# Side-chain swaps in a nanobody modelled against the XisI protein

The target was the XisI protein from the Terrabacteria group: MDRLAKYRQIVRTFLMEYSKTKPINDDIEIQVLFDTEHDHYQIVDLGWDGHNRIYSCPIHLDIRDGKVWIQRNQTDELIAQELVLMGVAREDIVLGLQPPYARQFTSYGVA

The starting nanobody, numbered sequentially rather than by an antibody scheme, was: DVQLQASGGGSVQAGGSLRLSCVASQNIRRFRVMGWYRQVPGSQRERVALIFPDWTDYAGSVEGRFTISRDNAKNSIYLQMNNLKPEDSAVYYCRAVKRREYWGQGTQVTVSS

The two are predicted to dock like this:
Amino acid sequence: MDRLAKYRQIVRTFLMEYSKTKPINDDIEIQVLFDTEHDHYQIVDLGWDGHNRIYSCPIHLDIRDGKVWIQRNQTDELIAQELVLMGVAREDIVLGLQPPYARQFTSYGVA
Amino acid sequence: DVQLQASGGGSVQAGGSLRLSCVASQNIRRFRVMGWYRQVPGSQRERVALIFPDWTDYAGSVEGRFTISRDNAKNSIYLQMNNLKPEDSAVYYCRAVKRREYWGQGTQVTVSS
């Protein structure tokens, strides 16, 4: 399997496993949304907390220019570290949720 | 708190077969990935085969010859190694990942001409 195809499978696996093992409120659904044509991968929480409508995206990952971009992480998961353990090279992870100038001070890639 | 026990190594003639086993002390359904790595003296460990919940990945040098599989009831993964070559000689290590990585003790595979 080539490197890009491997990264797609790792991202898909991570999000599928997140959705299966994460504790959920009975009134909140966790949806896994994969746009495999444009390499956009996200989790959406949707449902109700009492009378409050819940609709949020706690995780958004992209694959762009051969790298895995962490665009949003509103969870307690250490997504970059988990991706490394699953086989993504550290230089191929971009912390897209940080401004470009800050990325050079991490141990991850810059784009 | 996770122990992995690798076995099944040994000596075999080129073209032969071996089957490696790795038994985990915990339910293997909890791991995000398990797999086999190998190491010859003086080199870094290299990936051989990985098994994820619904897919597998092989190094190019072993694809078509090696097969990784899982038995959840026995908390085990296996590596079926066919058409072995002298360059497959190495210590083989089992790895599992759940929030961190865990390694088994190695099992020696020696393939002679």

All complexes were modelled, and all binding outcomes were predicted from them rather than measured.

1. The first round made the nanobody swaps D57N+R99N. In CDR2, D57 formed a salt bridge with target K6, while R99 in CDR3 only grazed target E82 and L85. The variant was predicted to bind far more weakly and had no reliable pose. Neutralizing D57 may have removed a useful attraction, but this round alone could not separate the two swaps.

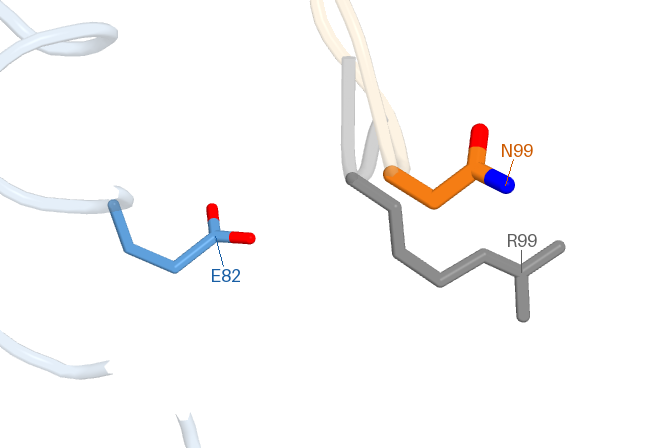
R99N laid onto the starting pose near target E82, with the old side chain gray, the new one orange and target residues blue. Here and below, any dashes link polar atoms that lie close in one sampled model; the discussion ignores those that don't recur across predictions.

2. D54F put an aromatic ring in place of a CDR2 aspartate that lightly touched target R12 and T13. By the score it was far inferior to the parent sequence, the best design so far. No dependable pose emerged, so it could only be inferred that this peripheral site suited a small acid better than a bulky hydrophobic group.

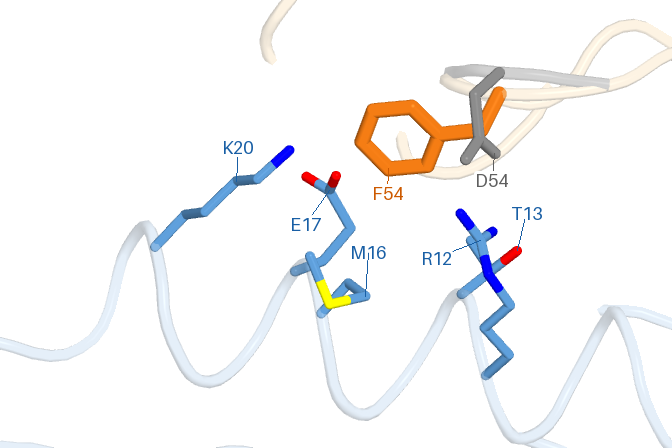
D54F laid onto the parent's pose, with target R12, T13, M16, E17 and K20.

3. Next came W55E+V97M. W55 in CDR2 lay against target M1, Q9 and I10 and hydrogen-bonded to T13, and V97 in CDR3 rested on target L85. Predicted binding was much worse, and the nanobody could not be placed with confidence. Trading a broad ring for a charge was a plausible cause, although the longer methionine may have contributed.

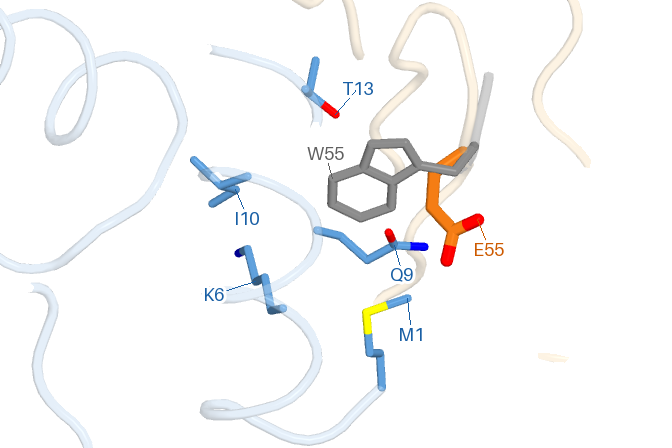
W55E laid onto the parent's pose, with target M1, K6, Q9, I10 and T13.

4. F52L exchanged the CDR2 ring that packed against target I10 and M86 for a smaller, branched side chain. This design was predicted to bind much more weakly. Its pose was uncertain, but since leucine is also nonpolar, the site probably needed the reach or flat shape of a ring.

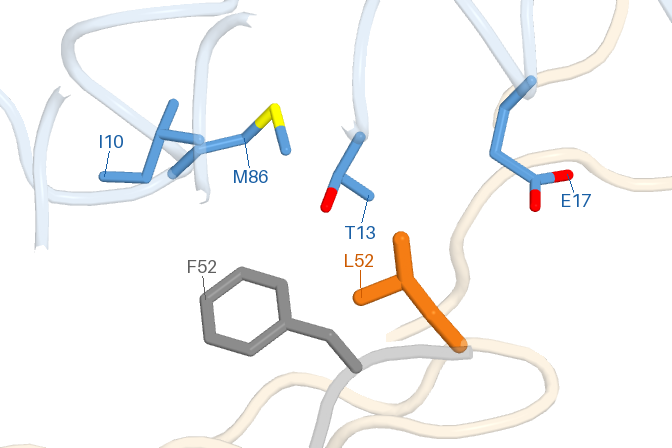
F52L with target I10, T13, E17 and M86.

5. W55Y offered a different aromatic residue to the patch that tryptophan covered, target M1, Q9, I10 and T13. It proved far inferior by the score and yielded no trustworthy pose. Tyrosine can donate a hydrogen bond, but its smaller ring and differently placed donor probably could not reproduce the fit of the indole.

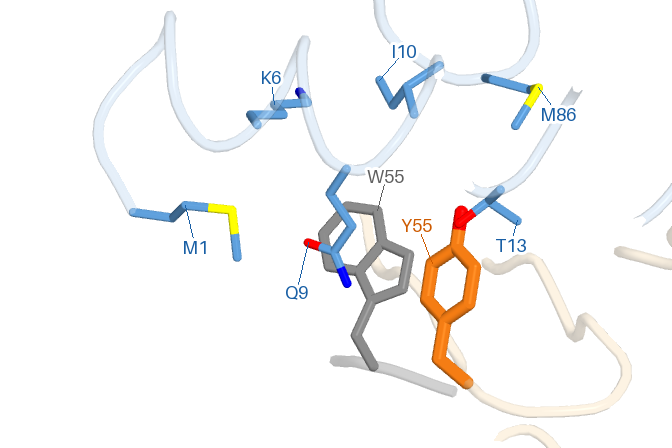
W55Y with target M1, K6, Q9, I10, T13 and M86.

6. In CDR1, V33F enlarged a residue that only brushed target L85. The variant was predicted to bind far worse, with no settled pose. Light contact need not mean spare room, and the ring may have crowded the target or the nanobody's own loops.

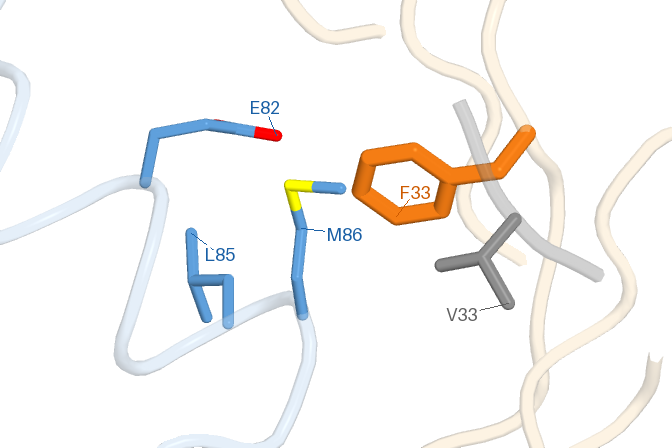
V33F beside target E82, L85 and M86.

7. R95 in CDR3 hydrogen-bonded to the backbone of target L85, and R95V made it short and nonpolar. Much weaker binding was predicted. No reliable complex was available to inspect, but a valine side chain cannot form that bond, which likely accounted for part of the loss.

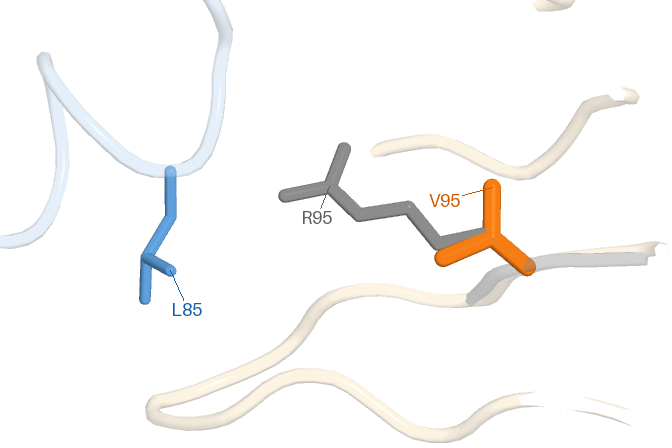
R95V laid onto the parent's pose, with target L85.

8. R95K kept a long, positive side chain at the position bonded to the backbone of target L85. It was inferior to the parent sequence by the score, though less severely than valine. K95 merely skimmed L85 and made no hydrogen bond, suggesting that charge could not replace the reach and geometry of arginine's guanidinium group.

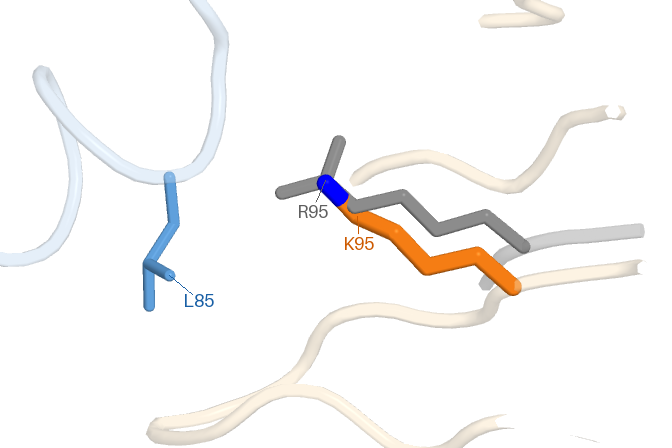
R95K beside target L85.

9. L50V+R100H altered L50 in CDR2, which had no consistent target contact, and R100 in CDR3, which grazed target L85. The pair was predicted to bind far more weakly and gave no dependable pose. The contacts did not explain this result.

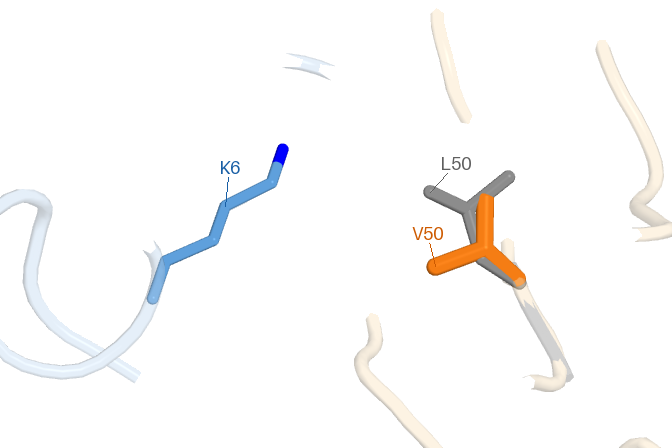
L50V laid onto the parent's pose, with target K6.

10. W55N substituted a small amide for the indole that met target M1, Q9, I10 and T13. Binding was predicted to be much worse, and the pose was unresolved. Asparagine can also donate hydrogen bonds, but it presumably offered too little surface to cover this patch.

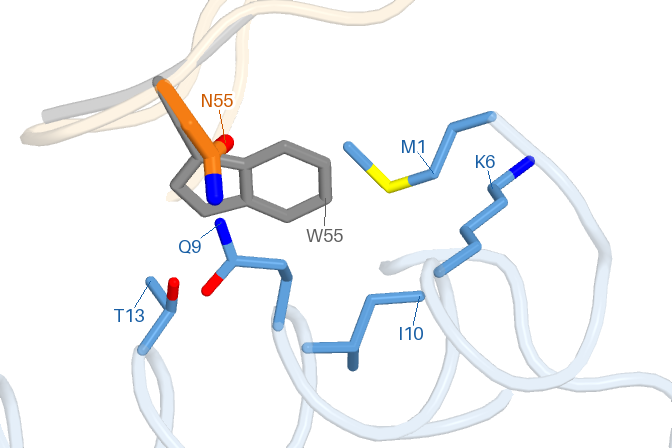
W55N laid onto the parent's pose, with target M1, K6, Q9, I10 and T13.

11. D54W+R99H changed two lightly engaged residues, D54 near target R12 and T13, and R99 near target E82 and L85. By the score the variant was far inferior, and it could not be positioned reliably. The result echoed D54F and was consistent with poor tolerance of large rings at position 54, although the histidine's share was unknown.

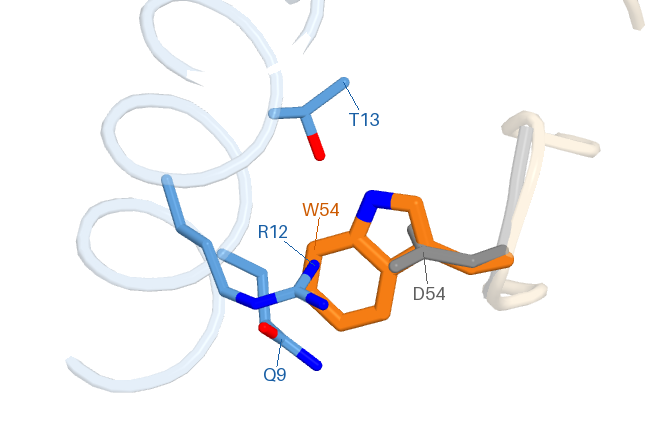
D54W laid onto the parent's pose, with target Q9, R12 and T13.

12. R99N was then made alone, shortening and neutralizing the CDR3 residue that brushed target E82 and L85. This design was predicted to bind more tightly and became the parent sequence. N99 kept only a faint contact with L85, so the contacts gave no clear reason for the gain. Because the first round's variant differed from this one only by D57N, its large loss could now be traced to that swap.

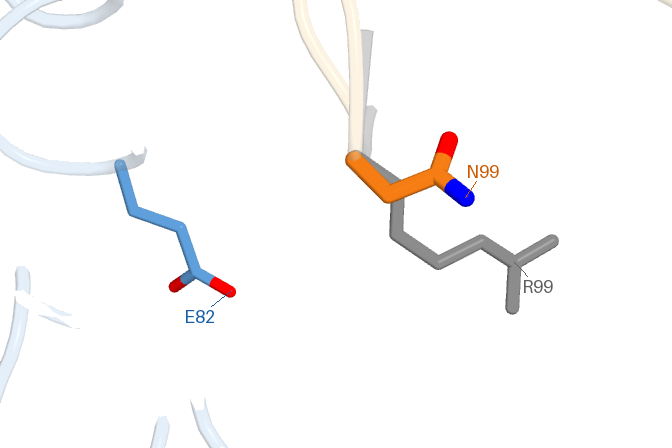
R99N beside target E82.

13. On the new parent sequence, F52E+D57Q replaced both the ring lying on target I10 and M86 and the acid paired with target K6. Far weaker binding was predicted, with no credible pose. Either swap could have been responsible, since one brought charge to a nonpolar patch and the other removed the charge needed for a salt bridge.

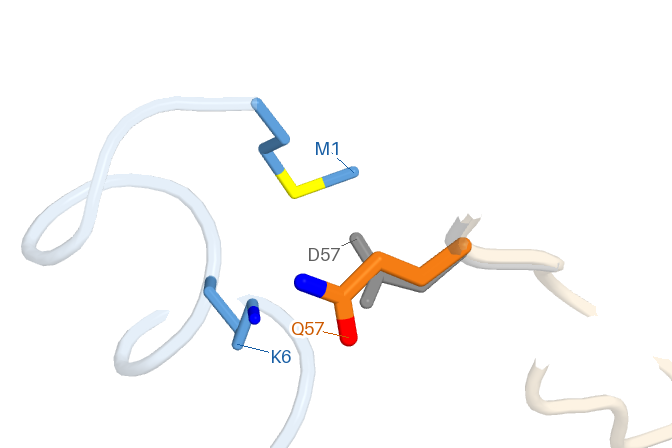
D57Q laid onto the parent's pose, with target M1 and K6.

14. W55F placed a simple phenyl ring where tryptophan covered target M1, Q9 and I10 and bonded to T13. The variant was far inferior by the score. F55 still packed against M1, Q9 and I10, but the T13 hydrogen bond disappeared, as did the salt bridge from nanobody D57 to target K6. Taken with the other swaps here, this suggested that the site needed both the size of the indole and its well-placed donor.

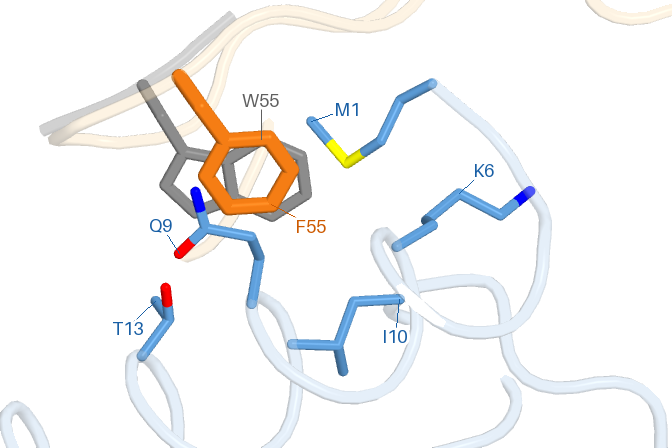
W55F with target M1, K6, Q9, I10 and T13.

15. R32K changed a CDR1 arginine that lay against target F14 and M86 and formed salt bridges with E77 and E82. It was predicted to bind better and was carried forward with R99N. K32 retained the packing and the E82 bridge, lost the E77 bridge and gained contact with target E17. The E77 pairing therefore seemed dispensable, and the slimmer lysine may have fitted more comfortably.

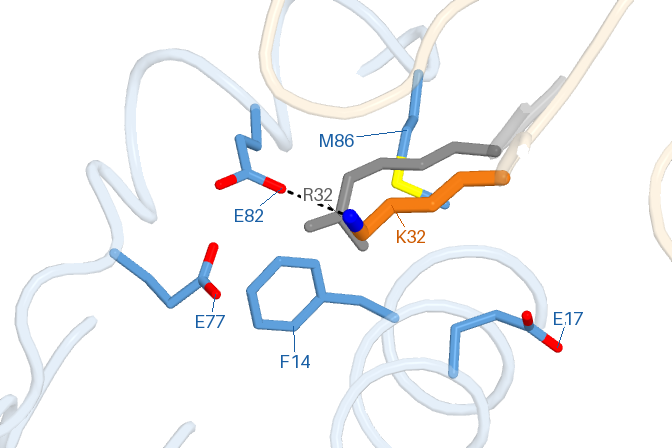
R32K among target F14, E17, E77, E82 and M86.

16. P53T replaced the CDR2 proline resting on target T13 and E17. The design was predicted to bind much more weakly and lacked a well-defined pose. Proline restricts the backbone, so its removal may have loosened the loop that presented F52 and W55 to the target.

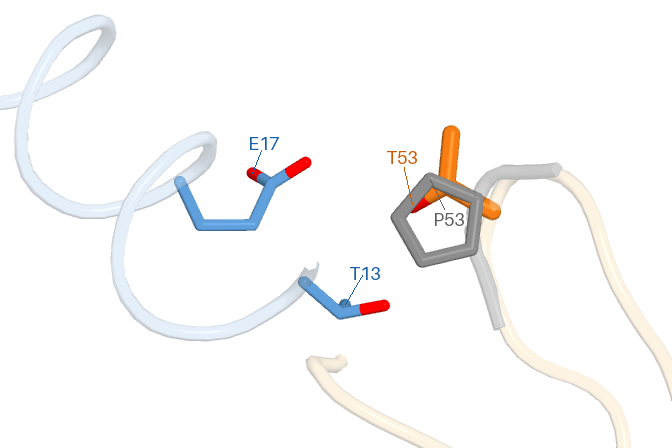
P53T beside target T13 and E17.

17. K32F+F52Y changed the lysine that touched target F14, E17 and M86 and paired with E82, and added a hydroxyl to the ring on target I10 and M86. The combination was superior by the score, and both swaps joined R99N in the parent sequence. F32 packed against target F14, E17, E82 and M86 without a salt bridge. Y52 lay on target I10 and T13 and hydrogen-bonded to the M86 backbone, while nanobody N99 gained a hydrogen bond from its backbone to target E82. Ring packing and the new bonds probably outweighed the lost charge pair, but neither swap could be credited alone.

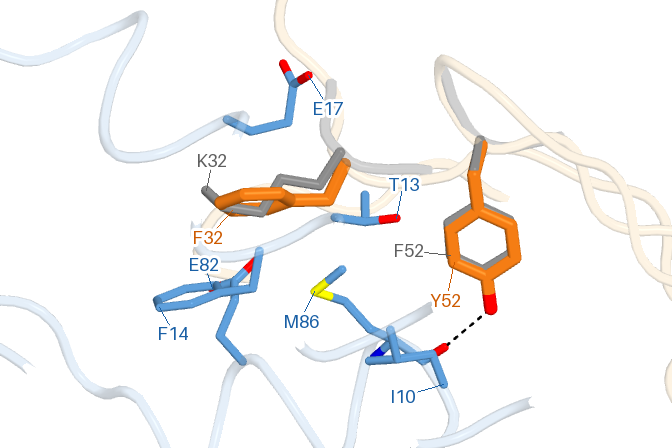
K32F+F52Y with target I10, T13, F14, E17, E82 and M86.

18. V33A trimmed the CDR1 valine, which by now packed against target M86. The variant was predicted to bind worse and was not kept. A33 made no lasting target contact, and although nanobody Y52 gained packing on M86, this apparently did not compensate. Together with V33F, the result suggested a preference for intermediate size.

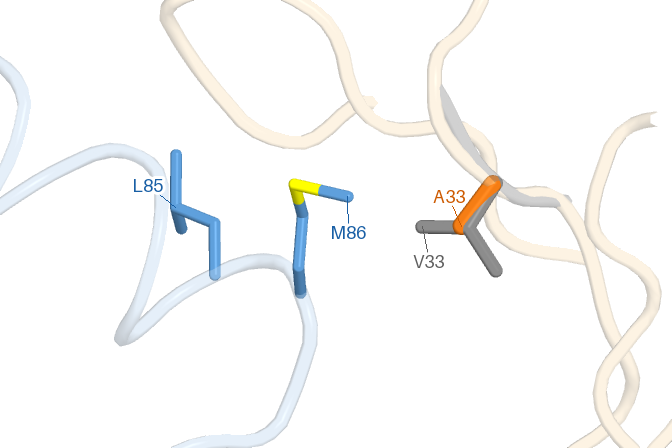
V33A beside target L85 and M86.

19. K98R exchanged one basic residue for another at a CDR3 position that grazed target T21 and E82. Predicted binding was essentially unchanged, and the parent sequence was retained. R98 only brushed E82, consistent with a peripheral site that accepted either side chain.

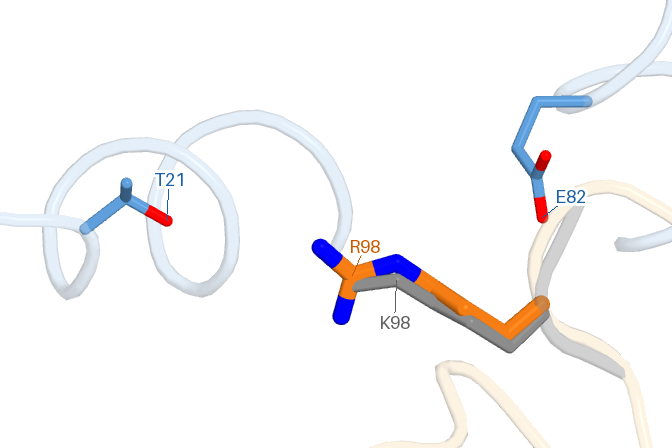
K98R beside target T21 and E82.

The best design came from round 17, carried R32F+F52Y+R99N relative to the start, and was predicted to bind far more tightly than the starting nanobody, with a confidently modelled interface: DVQLQASGGGSVQAGGSLRLSCVASQNIRRFFVMGWYRQVPGSQRERVALIYPDWTDYAGSVEGRFTISRDNAKNSIYLQMNNLKPEDSAVYYCRAVKNREYWGQGTQVTVSS

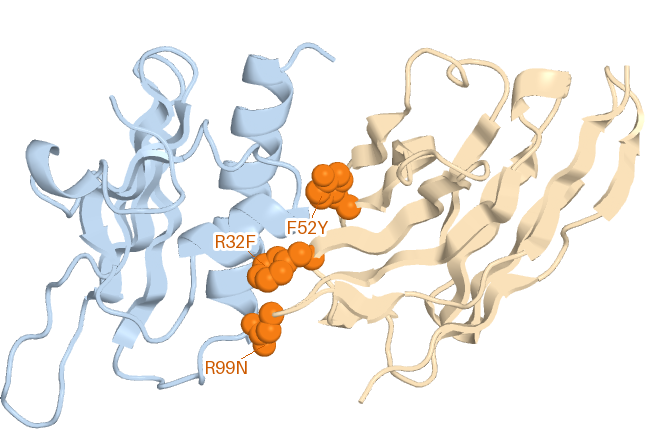
The whole final complex, with the target pale blue, the nanobody pale orange and the side chains of R32F+F52Y+R99N as orange spheres.

Overall, the predictions favored aromatic packing on the target's helices, supported by well-placed polar bonds. In CDR2 this meant tryptophan at 55 to cover target M1, K6, Q9 and I10 and bond to T13, aspartate at 57 to pair with target K6, proline at 53, and an aromatic ring at 52. The best combination joined Y52, bonded to the backbone of target M86, with F32 against target F14 and M86 and a medium-sized valine at 33. In CDR3, the predictions favored arginine at 95 to reach the backbone of target L85, and asparagine over arginine at 99. Nanobody V97 and E101 also packed against target L85, though neither was varied alone.

The changes to avoid, by these predictions, were smaller residues at 55 even when aromatic, loss of the ring at 52 or the proline at 53, neutralization of D57, replacement of R95 even by lysine, trimming of V33, and bulky rings at 33 or 54.